How can a small helical protein cover exposed hydrophobic side chains when charged ones lie right beside them? That is the problem posed by this site on a DksA C4-type domain-containing protein from Kribbella. Its helices present phenylalanine, isoleucine and leucine among acidic and basic residues, which are costly to take out of water without a polar partner.

The target sequence: MTHQISAADNRRLEPAQLTVLRASLYEQLLFRRQQLRDIARSADDVSGTAGARDTAAHSEIRDKLAVAARTALADTEAALARMDAGRYGGCGRCGRTISLQCLSVHPQARYCTLCQHFLVTQQ

The starting design, a 69-residue minibinder: MSEYEKAMIKYILEQQEKLEEKIEQLAEEAKNMKGSSKDDDHKRIVIIRKMQWLLDDYAVLPDILKEVI

A model of the two together, with the target as the first chain:
């Protein structure tokens, strides 16, 4: 059995819809790469004049922002890989089609809205 | 409040100001795109998505401030 048991996953999206979604993913890819370059550049800018405590406080905040950016970049790359593999648009948990409405807002989505809610539900 | 906490608060506020400036710049860019073609609509959507991505990243800063204050 090939990876195409759900050969219709990309087929549930029209070619024009896939083109728009791919462009949206690529725009986020470029944005996140630049964002990470900017974060790295800002670390170099403060090292020469700030005190040790100022530098440590700045690094803690930059690290948290960098984690968010790297996570978004990784999710974007994974979505493009799913698209190249013909697996884009299927929920990674339940296998059902992720709605176009959801993908239009979150083209990097791995899960349908129900499964996403289940996975992130906490106090 | 420690000097470390003061430096952290100052830096967070500076990052929030820079982010607000970027949001204002993007809003102005979208406002200046007055065309009505499908390409123009797409460009506006891209700008709106960039604003959403920045706001999502921004959301961590208020949580950090609450821990310090």
């Amino acid at each position: 059995m090939t990876h195409q048991i759900s050969a219709a996953d990309n087929r549930r999206l029209e070619p024009a819809q896939l083109t728009v979604l791919r462009a949206s993913l690529y725009e986020q890819l470029l944005f996140r790469r630049q964002q990470l370059r900017d974060i790295a550049r800002s670390a170099d800018d403060v090292s020469g004049t700030a005190g040790a405590r100022d530098t440590a406080a700045h690094s803690e905040i930059r690290d948290k922002l960098a984690v968010a950016a790297r996570t978004a970049l990784a999710d974007t790359e994974a979505a493009l890989a799913r698209m190249d593999a013909g697996r884009y648009g299927g929920c990674g948990r339940c296998g059902r089609t992720i709605s176009l409405q959801c993908l239009s807002v979150h083209p990097q989505a791995r899960y349908c809205t129900l499964c996403q809610h289940f996975l992130v539900t906490q106090q | 409040m420690s000097e470390y906490e003061k430096a952290m608060i100052k830096y967070i506020l500076e990052q929030q100001e820079k982010l607000e400036e970027k949001i204002e710049q993007l809003a102005e860019e979208a406002k200046n795109m007055k065309g009505s073609s499908k390409d123009d609509d797409h460009k506006r959507i891209v700008i709106i998505r960039k604003m959403q991505w920045l706001l999502d990243d921004y959301a961590v800063l208020p949580d950090i401030l609450k821990e310090v204050i």

All structures here are computed, so read every effect on binding as a prediction, not a measurement.

At the start, binder helix 1 lies along the target from R53 to R62. Helix 2 covers the stretch from S24 to Q35 and also reaches target I61 and K64. Each mutant is made from the best design so far and compared with it.

The first mutant, I12E, replaces a helix 1 isoleucine that rests against target I61. Predicted affinity turns out lower. The glutamate keeps no steady contact with the target, probably because a carboxylate is a poor partner for a hydrocarbon side chain. Elsewhere, binder L61 settles against target L65, while binder W53 leaves target R32.

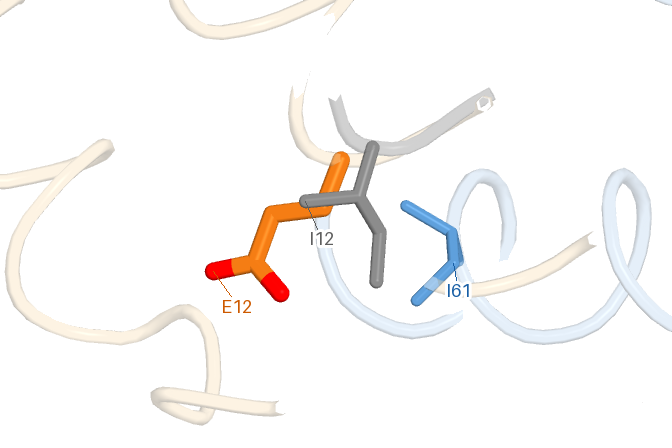
I12E beside target I61, with the old side chain gray, the new one orange and target residues blue. Dashes in these pictures mark polar contacts in a single prediction; some don't hold up in repeat predictions, and the text doesn't count them.

L61S changes a helix 2 leucine that only grazes target I61 and L65. Modelled affinity decreases sharply. The binder can no longer be placed reliably, so no new contacts can be read. The leucine may support the binder's own fold in a way that a small polar serine cannot.

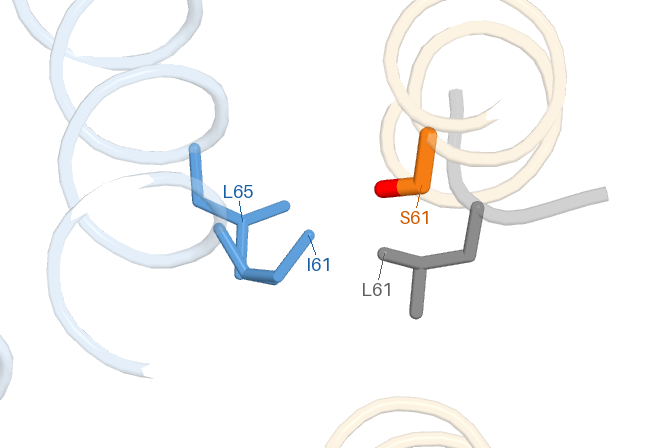
L61S laid onto the earlier design's pose, with target I61 and L65.

Y4I+Y11L replaces two helix 1 tyrosines. Y4 lies against target R53, A56 and A57 and hydrogen-bonds to E60, while Y11 covers target H58, I61 and R62. The pair seems to diminish predicted affinity. I4 retains only R53, L11 trades R62 for A57, and binder A7 and I12 lose contact with target D54 and I61, respectively. Reduced packing may be responsible, but neither change can be singled out.

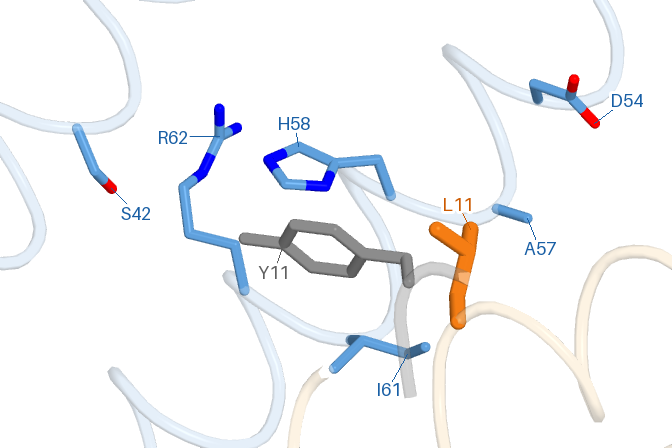
Y11L with target S42, D54, A57, H58, I61 and R62.

Y11F removes just the hydroxyl from the ring that covers target H58, I61 and R62. In the prediction, it seems binding-neutral. Phenylalanine keeps the same neighbours, suggesting that the hydroxyl adds little, although binder R49 loses its hydrogen bond to the backbone of target S104. The change is not carried forward.

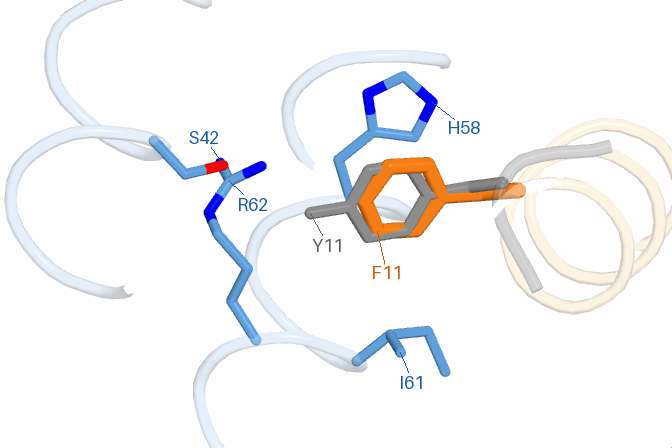
Y11F with target S42, H58, I61 and R62.

L54F+L61F enlarges two helix 2 leucines: L54, which touches target F31, and L61, at the edge of target I61 and L65. Computed affinity turns out far lower. No dependable bound arrangement emerges. The rings may crowd the interface or the binder's core, and either could be responsible.

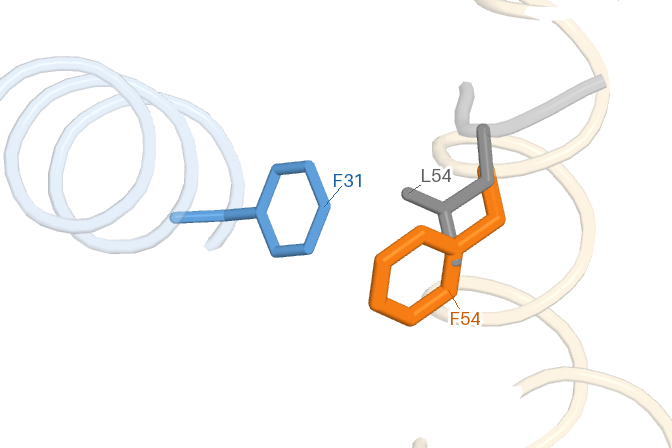
L54F with target F31.

K50F replaces a helix 2 lysine that leans on target F31. Expected affinity decreases steeply. The binder's position becomes uncertain, leaving the cause unresolved. Lysine offers a flexible hydrocarbon stem with a charged tip, and a rigid ring may be unable to take its place.

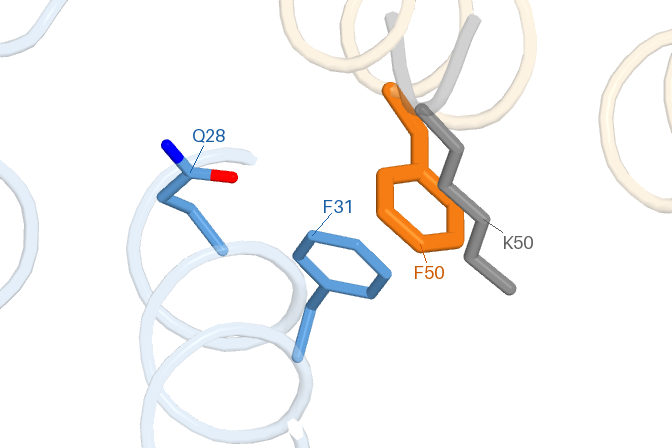
K50F with target Q28 and F31.

Y4N puts a short amide in place of the tyrosine that meets target R53, A56, A57 and E60. This seems to diminish modelled affinity. Asparagine reaches only R53, and binder A7 leaves target D54. As with isoleucine, the likely trouble is that the ring's contacts go with too little offered in return.

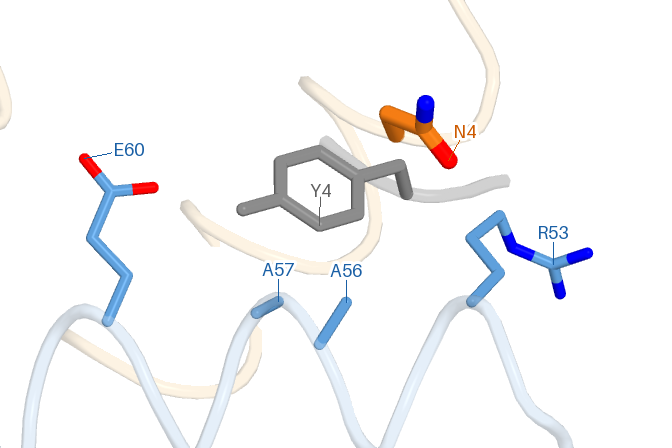
Y4N with target R53, A56, A57 and E60.

Y11Q+W53F alters both helices of the starting design. Y11 covers target H58, I61 and R62, and W53 lies across target E27, Q28, F31 and R32. The pair is predicted to help binding greatly, and this mutant becomes the best design so far.

Q11 touches target A57, H58 and I61. F53 stays against E27, Q28 and F31 and makes a backbone hydrogen bond with R32. Binder R49 now nestles against target S24 and E27, and binder E67 forms a salt bridge with target K64, while the contacts of A7 with target D54 and R49 with target S104 disappear. The smaller side chains may let the helices seat better, but the credit belongs to the pair.

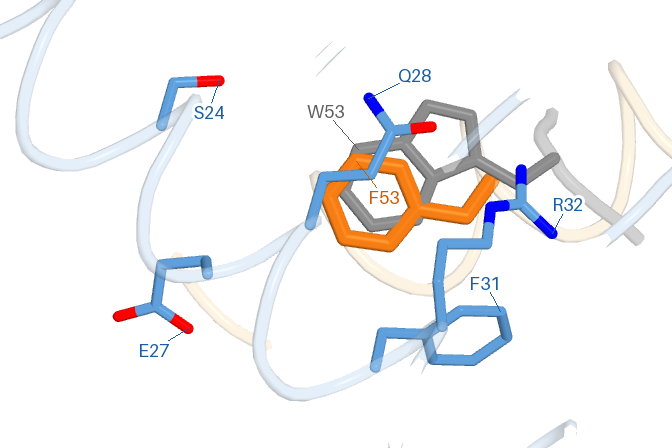
W53F with target S24, E27, Q28, F31 and R32.

On this new background, D57W replaces the helix 2 aspartate that forms a salt bridge with target R32 and a hydrogen bond with Q35. Predicted affinity turns out much lower. The complex has no trustworthy geometry, plausibly because tryptophan removes the complementary charge and adds considerable bulk.

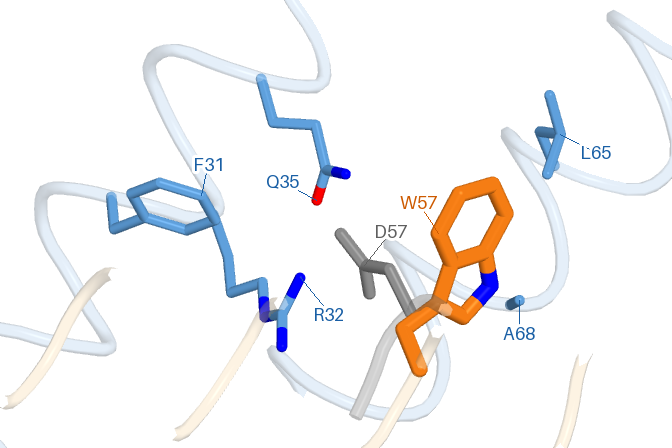
D57W laid onto the earlier design's pose, with target F31, R32, Q35, L65 and A68.

L61V shortens the binder leucine that now just brushes target L65. Relative to the best design so far, computed affinity decreases greatly. No reliable placement is found. Hydrophobic character alone appears insufficient: valine has less reach than leucine, and its branching near the backbone suits helices less well.

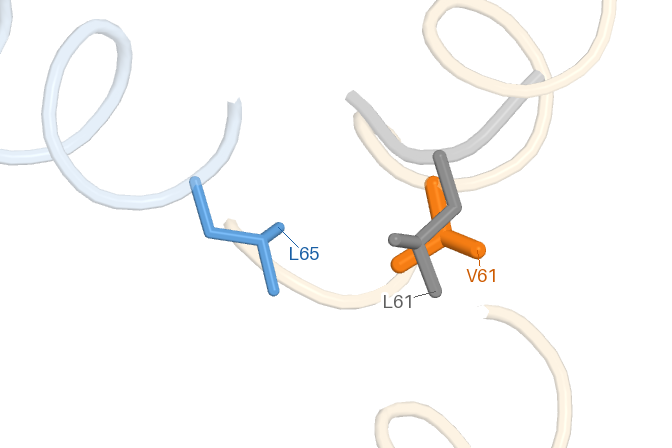
L61V with target L65.

I12W puts a large ring where the binder's isoleucine meets target I61. It seems to diminish predicted affinity severely. Despite its size, tryptophan makes only glancing contact with I61. Together with I12E, this suggests that the position needs a side chain both nonpolar and compact.

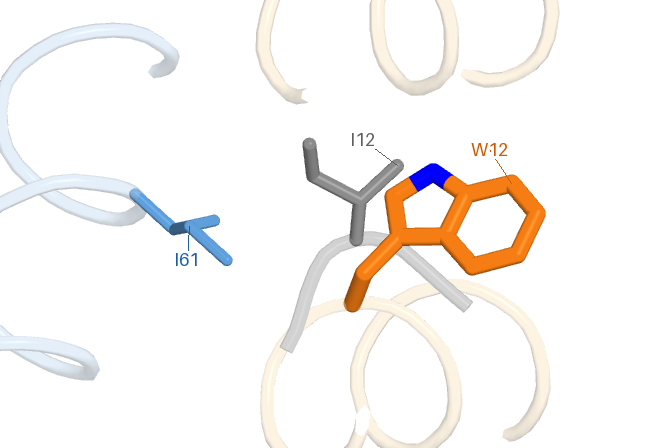
I12W with target I61.

M8Y replaces a helix 1 methionine lying against target A57, E60 and I61. As modelled, it seems binding-neutral. Tyrosine keeps E60 and I61 and exchanges A57 for K64, against which binder E67 also comes to rest. The trade appears roughly even, and methionine is retained.

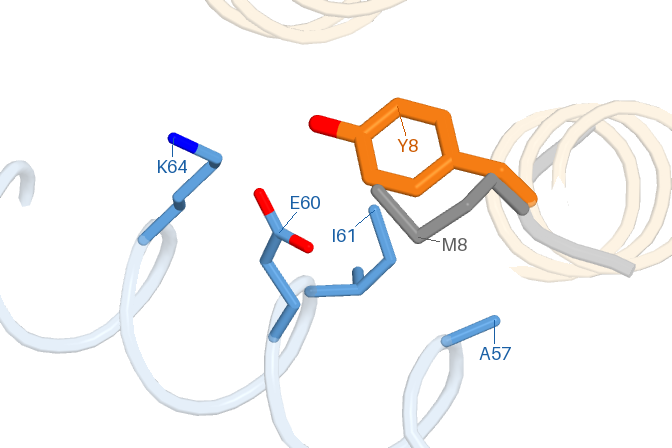
M8Y with target A57, E60, I61 and K64.

E3D shortens an acidic side chain that touches target R53 near the start of helix 1. Expected affinity turns out essentially unchanged. Aspartate preserves both the contact and the negative charge, so length probably matters little here. The design keeps E3.

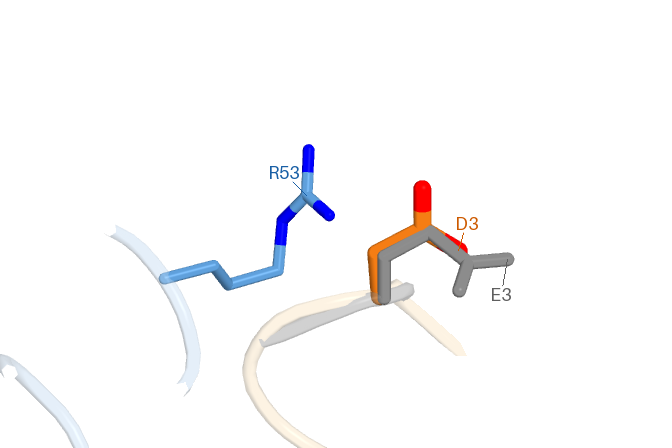
E3D with target R53.

E3I+Y4F removes that charge beside target R53, along with the hydroxyl of the tyrosine that touches R53, A56 and A57 and hydrogen-bonds to E60. Modelled affinity decreases sharply. I3 still meets R53, but F4 keeps only A56 and A57. Binder V60 gains contact with target A68, and binder F53 loses its backbone hydrogen bond with target R32. Stripping polar groups from beside charged residues may be the cost, though the two changes cannot be separated.

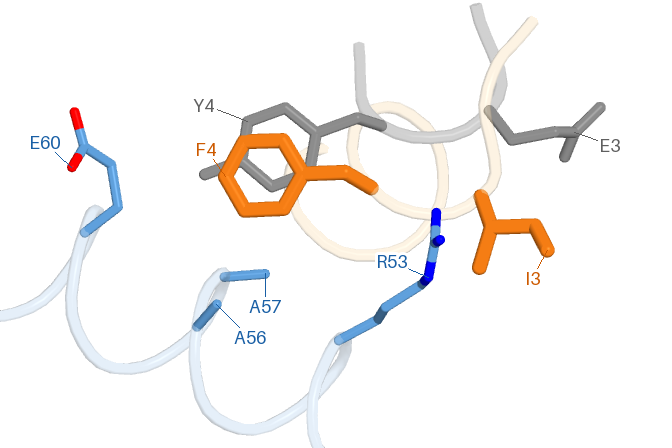
E3I+Y4F with target R53, A56, A57 and E60.

L61A trims the leucine that skims target L65 to a methyl side chain. It is predicted to hurt binding badly. The bound position is again uncertain. Alanine favors helices, so helix propensity cannot account for every loss here. Leucine's faint target contact does not explain them either, and a role for its shape within the binder remains an inference.

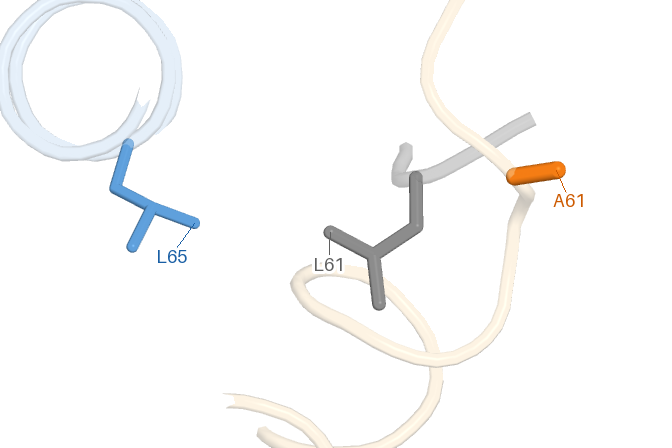
L61A with target L65.

E67L replaces the helix 2 glutamate that forms a salt bridge with target K64. Computed affinity turns out far lower. Leucine still touches K64 but cannot pair with its charge, which suggests that the ionic interaction is what counts.

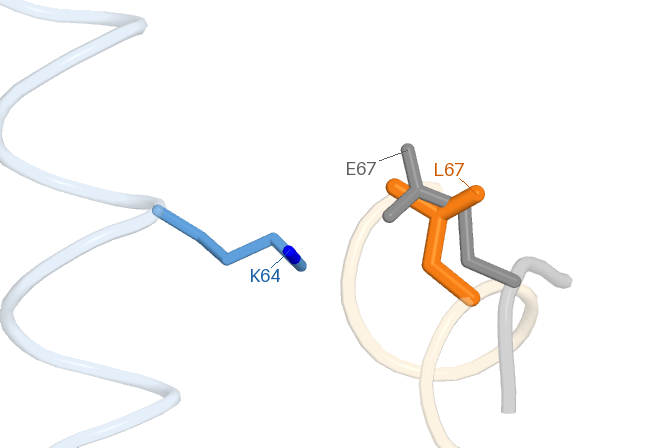
E67L with target K64.

Y4K puts a flexible, positive side chain in place of the tyrosine that contacts target R53, A56, A57 and E60. Predicted affinity increases, and the change is carried forward. K4 has no persistent target contact, while binder V68 gains contact with target E60 and I61. A small shift of the binder may repay the loss of the ring, but the contacts do not explain why lysine would cause it. Isoleucine and asparagine were tried before Y11Q+W53F, so the background may matter too.

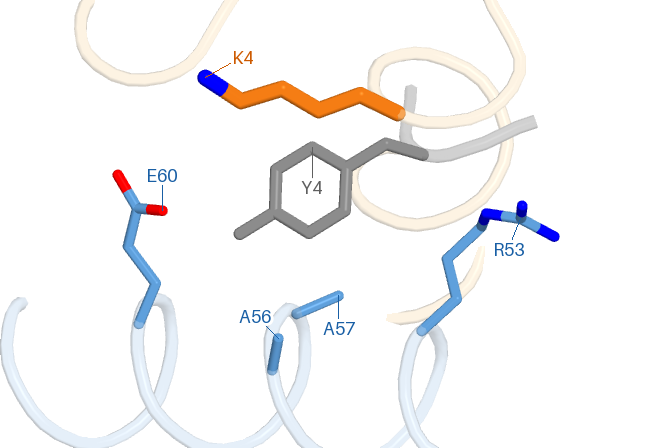
Y4K with target R53, A56, A57 and E60.

The best design overall is Y4K+Y11Q+W53F, which has a confidently modelled interface and is predicted to bind far better than the starting design.

Its sequence: MSEKEKAMIKQILEQQEKLEEKIEQLAEEAKNMKGSSKDDDHKRIVIIRKMQFLLDDYAVLPDILKEVI

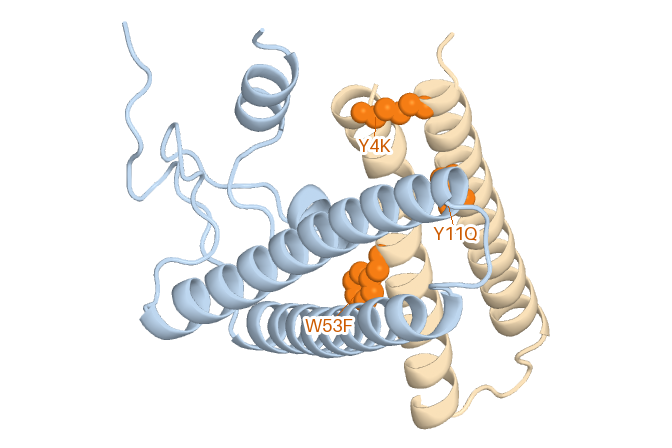
The whole final complex, with the target pale blue, the binder pale orange and the side chains changed by Y4K+Y11Q+W53F as orange spheres.

For this target, the predictions favor moderately sized nonpolar side chains over the hydrophobic patches. Binder F53 and L54 cover target F31, binder M8, I12 and V68 surround target I61, and binder I64 meets target K64 and L65. F53 is favored together with Q11, while position 8 also tolerates tyrosine.

Around these patches they favor matched charges, above all binder D57 with target R32 and binder E67 with target K64. Either acid serves at position 3, beside target R53. The final model also links binder K10 to target D54 and binder D56 to target H106, though neither position was varied. With Q11 and F53 present, lysine is preferred to tyrosine at position 4.

The predictions argue against making the acidic positions 57 and 67 hydrophobic, putting glutamate or tryptophan at 12, or putting phenylalanine at 50. They also favor keeping binder L61: it scarcely reaches the target, yet every mutant that replaces it is predicted to fare far worse.